The target is a Crinkler effector protein N-terminal domain-containing protein from Mucoromycota.

Target sequence: MADLLLLFCLADGESLSKRFSVKIAPTATVDELKKVIKDGNTSTFAGIDAKDLTLWRVSIPTINANGQDEVLFDNITTKEELLPDDELSDVFDRKPPKKTVHIMVQIPVESRQDIAAS

Starting nanobody, numbered sequentially along the chain: DVQLVESGGGLVQPGGSLRLSCAASGRTISDDYMGWFRQAPGKAREFVVAIIGDDYTLDAVSLEGRFTISRDNAKNTVYLQINSLRPEDTAVYYCASQPGLPSVVGSDESQYKYWGQGTLVTVSS

Structure prediction before any mutation:
Amino acid sequence: MADLLLLFCLADGESLSKRFSVKIAPTATVDELKKVIKDGNTSTFAGIDAKDLTLWRVSIPTINANGQDEVLFDNITTKEELLPDDELSDVFDRKPPKKTVHIMVQIPVESRQDIAAS
Amino acid sequence: DVQLVESGGGLVQPGGSLRLSCAASGRTISDDYMGWFRQAPGKAREFVVAIIGDDYTLDAVSLEGRFTISRDNAKNTVYLQINSLRPEDTAVYYCASQPGLPSVVGSDESQYKYWGQGTLVTVSS
């Protein structure tokens, strides 16, 4: 019964070295996943309610060919927004690909500091 | 009552290899998130690598894959294999553990509940 889904997540604007994993029941919803992400990263998402996070299904390799640590959201060509009542087992394989970021986490645009100015 | 005890540190030459051990007691670590951090003299403690399941690891991209974590559940021990050692790898290496479900584990040291006291690795010619 301890069949848990293990997903690697990255907050938009963070380097690949800041990626984190989440263990969660495959029967959990995306809304429940947002709460787990917020609660495990309170400093990163301070002042942002879990419900206001946007999660994207992505497939970003973590293999570093040039020491490149930066992931640009606009350069991700295959991404799909996850809806709050989607069940994770319907979105992800039971054993997601290794060395891959599976979820990109976005905060509301008005909450993003200084990313637009660069 | 959980204890993590690192061992295997010492003086090594550049280009060499070293294996560190972290023996756990007070809980079985087979389902825990286990990680290694290091602190070089005068610097903040930084993330090295974590094992999150038998098949999954999280590693700092800047370390170029020279650091490999493994786990021996029968011995309740995790290992850190360090290859192609460089002088900048000189640091105190710490083992860390985060139990619990559901949990979030990454490169932030605040995400790990239990810590060892560290083992010193010195790389010099």

All structures and binding changes here are computed predictions, not lab measurements.

Is Y33F/P102E predicted to bind the target more strongly? The binder's Tyr33, in CDR1, rests on target Lys23 and hydrogen-bonds to its backbone, while Pro102, in CDR3, touches target Val36.

Prediction: Yes, it appears to bind more strongly, and becomes the template. Phe33 still rests on Lys23, without the hydrogen bond. Glu102 pairs backbones with Lys23 and reaches target Ile24 and Ala25. Replacing proline frees a backbone NH, which may help, though neither substitution is tested alone.

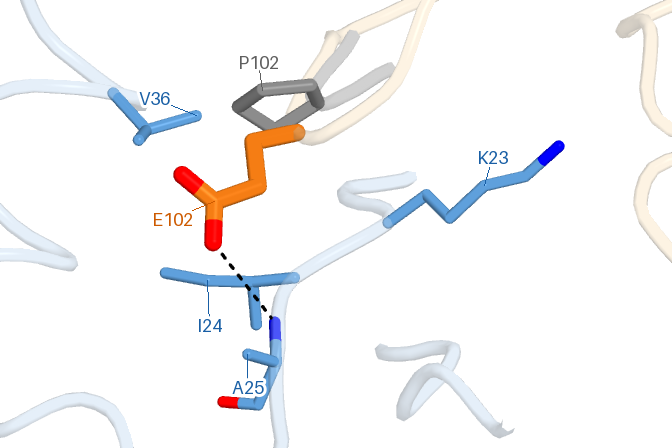
P102E beside target Lys23, Ile24, Ala25 and Val36, with the old side chain gray, the new one orange and the target blue. These views use one predicted model apiece and draw its polar contacts as dashes; the text counts only contacts that most of the models share.

Does S103N/G106P bind more tightly than the template in the model? In CDR3, Ser103 pairs backbones with target Lys23, and Gly106 grazes target Arg19 and Phe20.

Prediction: No, far less tightly, and no reliable pose emerges. Proline may stiffen the loop in an unsuitable shape, or asparagine may fit poorly.

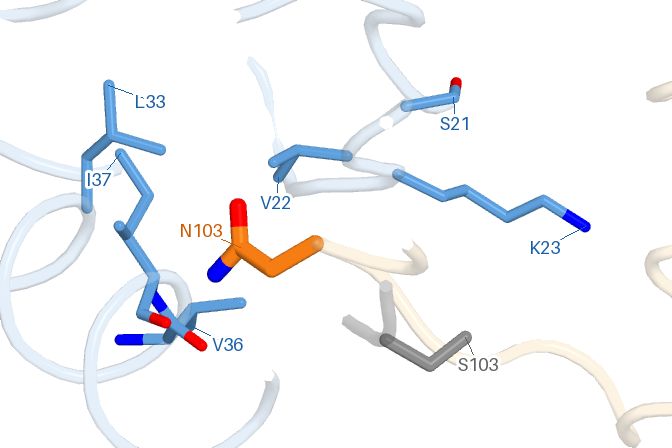
S103N laid onto the template's pose, near target Ser21, Val22, Lys23 and Val36.

Would D55S/Q111R tighten or loosen the modelled grip? Asp55, in CDR2, forms a salt bridge with target Lys95 and touches Lys98. Gln111, in CDR3, hydrogen-bonds to the backbone of target Gly40.

Prediction: Loosen it greatly, leaving the pose uncertain. Both substitutions make the binder more positive, which probably suits this lysine-rich surface badly.

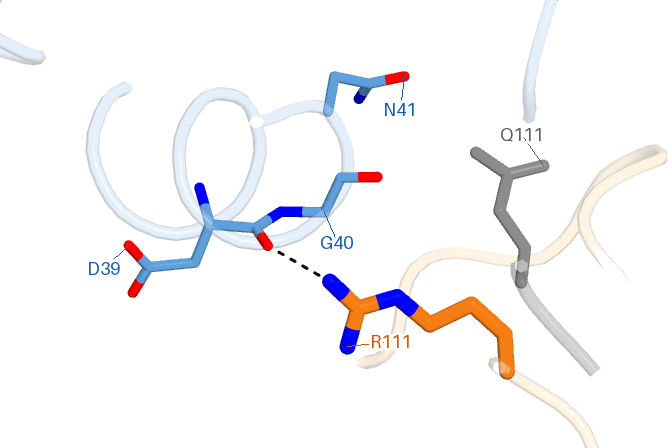
Q111R near target Asp39, Gly40 and Asn41.

Any predicted binding penalty from S107R? The binder's Ser107, in CDR3, hydrogen-bonds to the backbone of target Ser17.

Prediction: Yes, a large penalty, with no dependable pose. Arginine likely cannot reproduce serine's short-range bond, and it brings positive charge toward target Lys18.

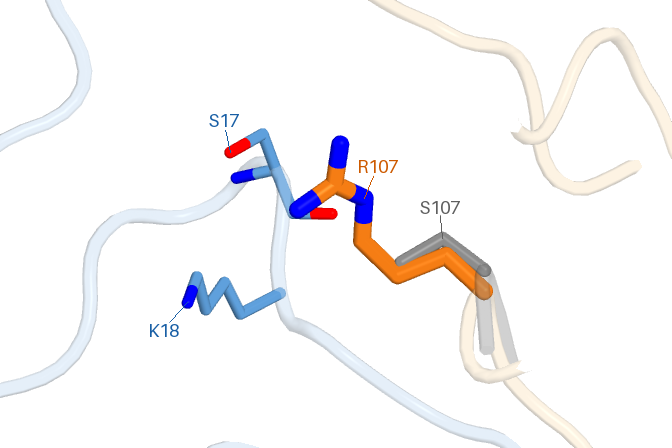
S107R near target Ser17 and Lys18.

What's the likely effect of F33L? The binder's Phe33 lies against target Lys23.

Prediction: Likely a large loss in binding. Leu33 makes no lasting contact, and CDR3 rearranges: Ser103 loses its backbone pairing with Lys23, while Val104 gains one with target Ser21. A flat ring may support the lysine's long side chain better than branched leucine does.

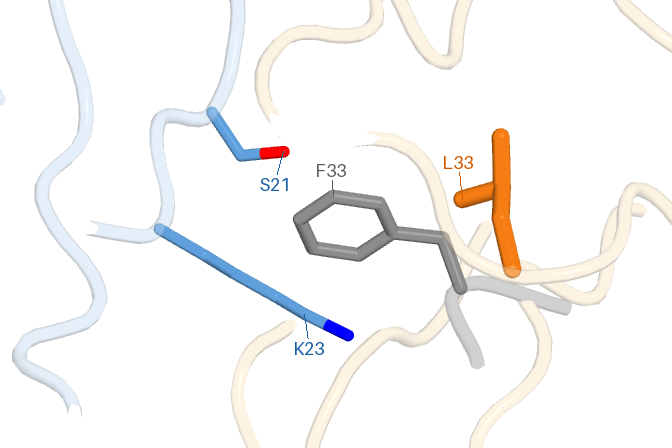
F33L near target Ser21 and Lys23.

Is S103V expected to bind more strongly? The binder's Ser103 holds target Lys23 backbone to backbone.

Prediction: Yes, it appears stronger, and this mutant is the new template. Val103 keeps the pairing, Gly100 gains a backbone hydrogen bond to Lys23, and Phe33 reaches target Leu6, although Glu102 loses its own pairing. Valine favors an extended backbone, so it may steady CDR3 along the target's strand.

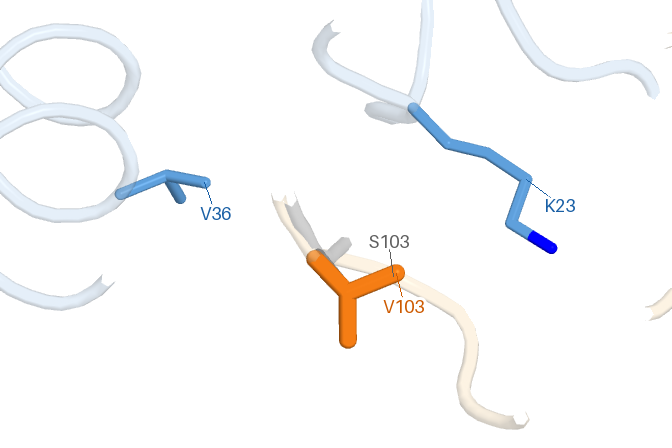
S103V near target Lys23 and Val36.

Does E102Y/V105Y bind more tightly in the model? In the binder, Glu102 touches target Ile24, and Val105 pairs backbones with target Ser21.

Prediction: No, much less tightly, and the binder finds no convincing placement. Two bulky rings may crowd the strand pairing, and a negative charge is lost too.

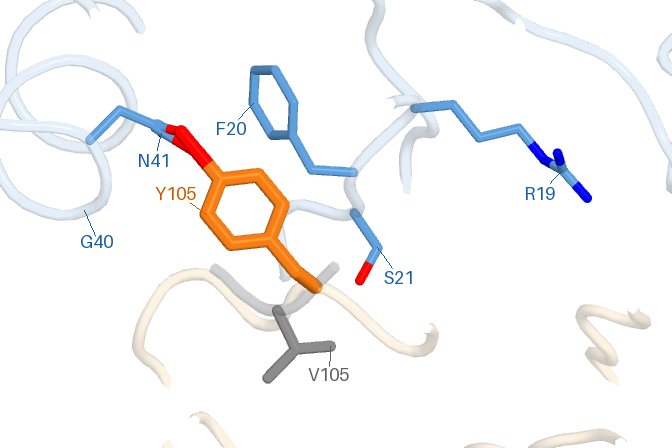
V105Y near target Arg19, Phe20, Ser21, Gly40 and Asn41.

Would V105G tighten or loosen the predicted grip? The binder's Val105 meets target Ser21 through its backbone.

Prediction: Loosen it considerably. Gly105 keeps that bond, and Phe33 and Leu58 even gain contacts with target Ser21 and Phe8 respectively, so the contacts don't explain the loss. Glycine may leave the loop too flexible.

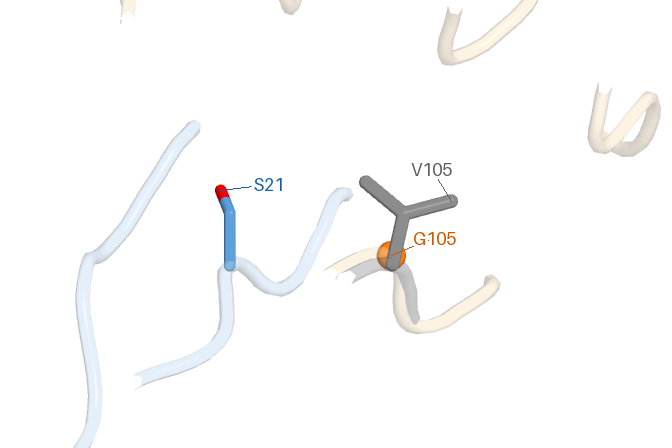
V105G beside target Ser21.

Any modelled penalty from G100D/V104S? In CDR3, the backbone of Gly100 hydrogen-bonds to target Lys23, and Val104 nestles among target Phe20, Val36 and Gly40.

Prediction: Yes, a penalty. Asp100 makes no steady contact. Ser104 stays in the pocket, hydrogen-bonding to Asn41 and the Val36 backbone, but the binder's Asp59, Val103 and Ser107 all lose hydrogen bonds. New polar contacts may be poor compensation for a nonpolar side chain here, though Asp100 could also be responsible.

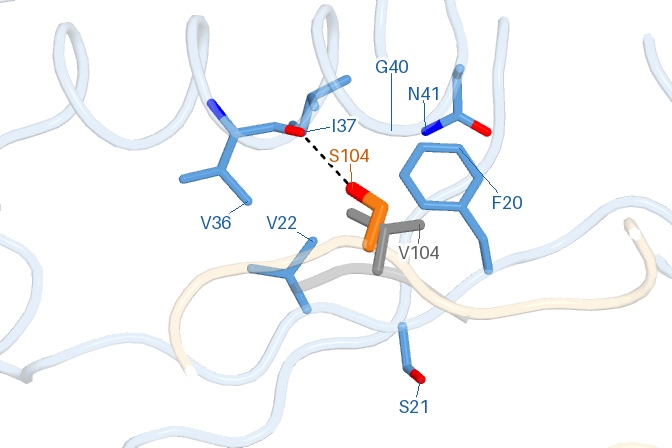
V104S among target Phe20, Val22, Val36, Gly40 and Asn41.

What's the likely effect of F33Y/Q111D? The binder's Phe33 touches target Leu6 and Lys23, while Gln111 hydrogen-bonds to target Asn41 and the Gly40 backbone.

Prediction: Likely a large loss in binding. Tyr33 keeps Lys23 but trades Leu6 for Ser21, and Asp111 falls out of contact. Aspartate is shorter than glutamine and lacks its amide donor, a plausible cause, although tyrosine's share is unknown.

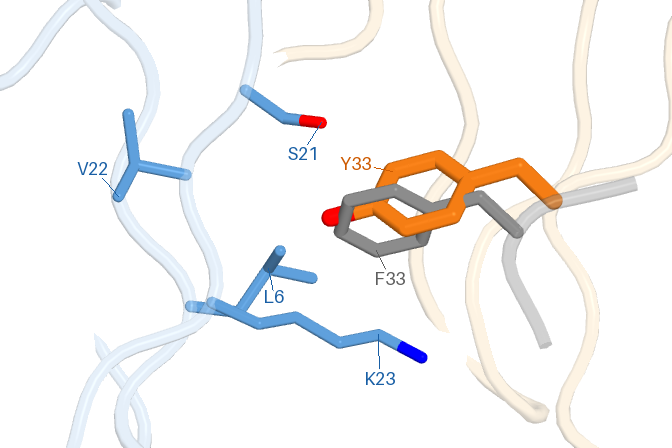
F33Y near target Leu6, Ser21, Val22 and Lys23.

Is F33L predicted to bind more strongly now that the template carries Val103? Here the binder's Phe33 covers both Leu6 and Lys23 of the target.

Prediction: No, it appears far weaker, with no trustworthy pose. Leucine has now cost predicted binding in two backgrounds, suggesting that being hydrophobic is not enough and the ring's size or shape matters.

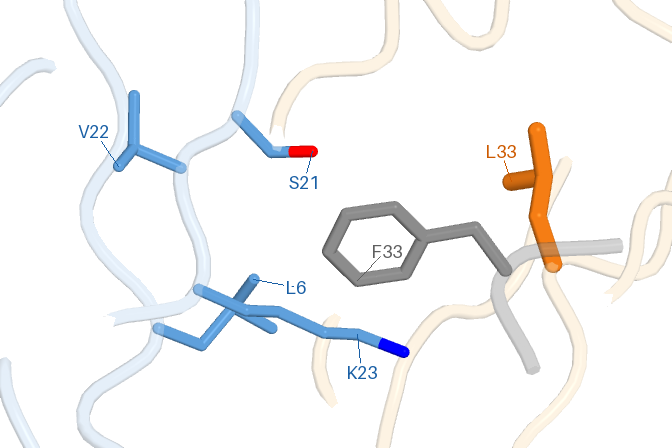
F33L near target Leu6, Ser21, Val22 and Lys23.

Does L58P/V104N bind more tightly in the model? Leu58, in CDR2, leans on target Arg19, and Val104 fills the pocket at target Phe20, Val36 and Gly40.

Prediction: No, far less tightly. The pose shifts, Pro58 only brushes Arg19, and Asn104 leaves the pocket to pair backbones with target Ser21. Phe33 also loses its contacts. The pocket may disfavor a polar amide, and proline may distort CDR2.

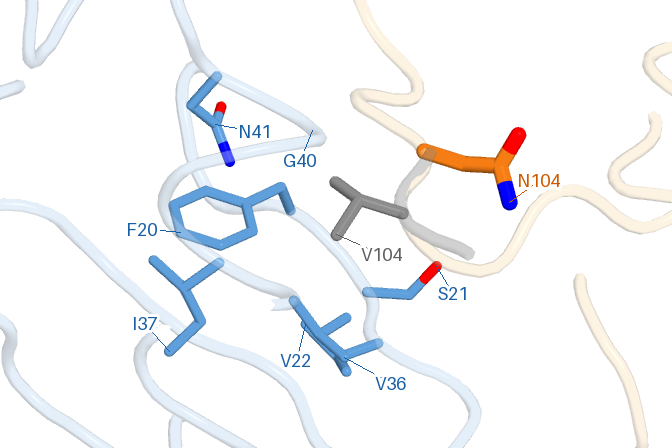
V104N near target Phe20, Ser21, Val22, Val36 and Gly40.

Would D59E/E102F tighten or loosen the computed grip? Asp59, in CDR2, forms a salt bridge with target Lys99 and a backbone hydrogen bond to Arg19. The binder's Glu102 touches target Ile24.

Prediction: Loosen it sharply, with no settled pose. This is another loss involving an aromatic residue at 102, hinting that the site dislikes bulk or prefers an acid. Both cases include a second substitution, however, and the longer Glu59 could matter here.

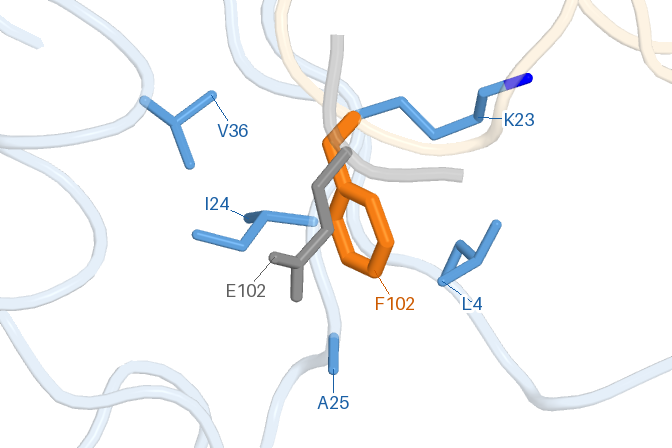
E102F laid onto the template's pose, near target Leu4, Lys23, Ile24, Ala25 and Val36.

Any predicted penalty from I52M/S107K? Ile52, in CDR2, sits against target Phe8 and Ser21, and Ser107 hydrogen-bonds to the backbone of target Ser17.

Prediction: Yes, a heavy one, and the placement is unreliable. Lysine echoes the arginine tried at 107, so a long positive side chain is the likely culprit. Methionine's own effect remains unknown.

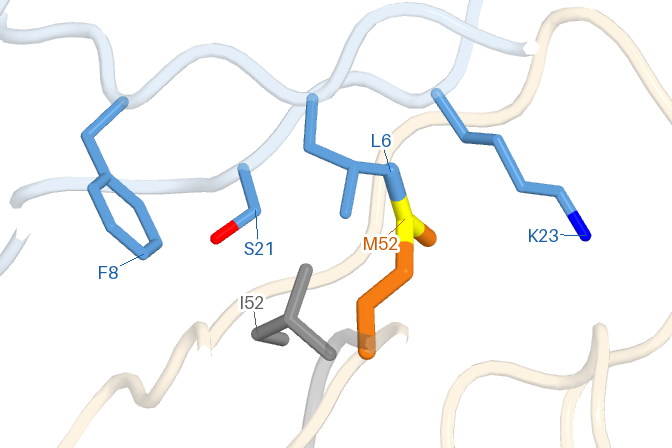
I52M near target Leu6, Phe8, Ser21 and Lys23.

What's the likely effect of D31K/K113D? Asp31, in CDR1, hydrogen-bonds through its backbone to target Lys23, while Lys113, in CDR3, has no regular target contact.

Prediction: Likely a gain in binding, and this mutant becomes the template. Lys31 keeps the backbone bond and Asp113 stays out of contact, but the pose shifts. Phe33 lets go of the target, Ile52 picks up Lys23, and the binder's Asp54 gains a salt bridge to target Lys95 and a backbone hydrogen bond to Lys98. The benefit seems indirect and cannot be assigned to either substitution.

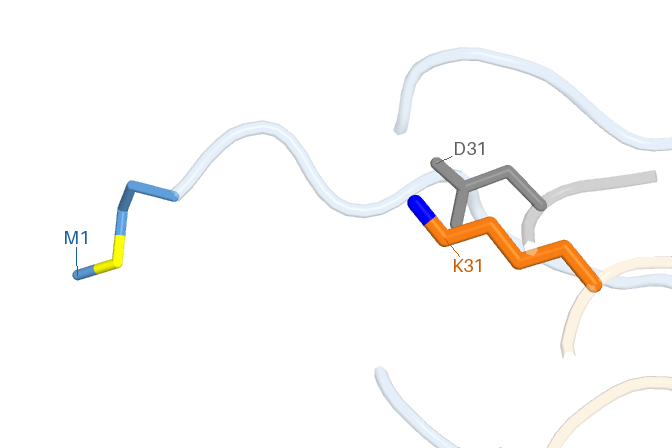
D31K near target Met1.

Is I52T/G106S expected to bind more strongly? The binder's Ile52 now spans target Leu6, Phe8 and Lys23, and Gly106 skims target Arg19.

Prediction: No, it appears much weaker. Thr52 retains only Leu6, Ser106 still just skims Arg19, and Asp54 loses both new bonds. Smaller, polar threonine probably covers this hydrophobic patch poorly, though losing glycine may contribute.

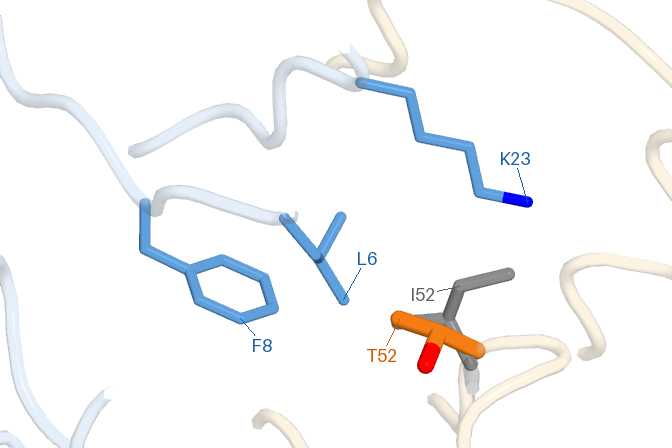
I52T near target Leu6, Phe8 and Lys23.

The best design overall carries D31K/Y33F/P102E/S103V/K113D. It is predicted to bind far better than the starting nanobody, with moderate confidence in its interface.

Final sequence: DVQLVESGGGLVQPGGSLRLSCAASGRTISKDFMGWFRQAPGKAREFVVAIIGDDYTLDAVSLEGRFTISRDNAKNTVYLQINSLRPEDTAVYYCASQPGLEVVVGSDESQYDYWGQGTLVTVSS

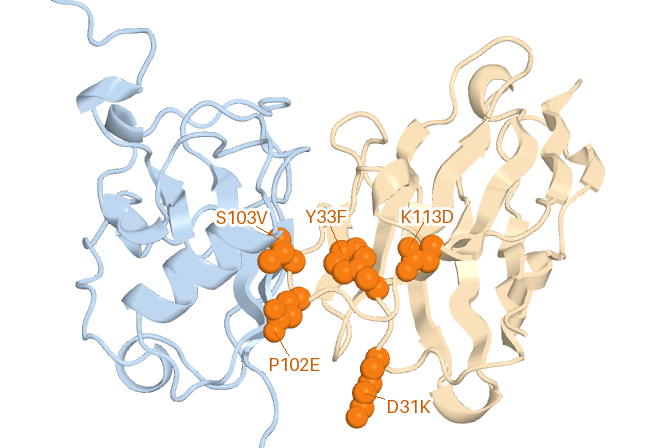
The final complex, with the target pale blue, the binder pale orange and the side chains that differ from the start as orange spheres.

The predictions favor an extended CDR3 lying along the target's Phe20 to Lys23 strand. In the final pose this loop has slid by one residue: Glu102 and Val104 pair backbones with target Lys23 and Ser21, and Val103 fills the pocket at Phe20, Val22, Val36 and Gly40. Compact nonpolar side chains suit binder positions 103 to 105, followed by Gly106 and a small hydrogen-bonding Ser107.

In CDR2, the models favor hydrophobic Ile52, Tyr56 and Leu58 over the target's Leu6 and Phe8 patch, with acidic Asp54 facing Lys95. Phenylalanine is favored over leucine at 33, though that was tested only before the ring lost its target contacts.

The clearest things to avoid are arginine at binder position 107, glycine at 105 and leucine at 33. Paired substitutions also caution, less conclusively, against lysine at 107, aromatics at 102 or 105, polar residues at 52 or 104, proline at 58 or 106, and charged replacements for Gln111.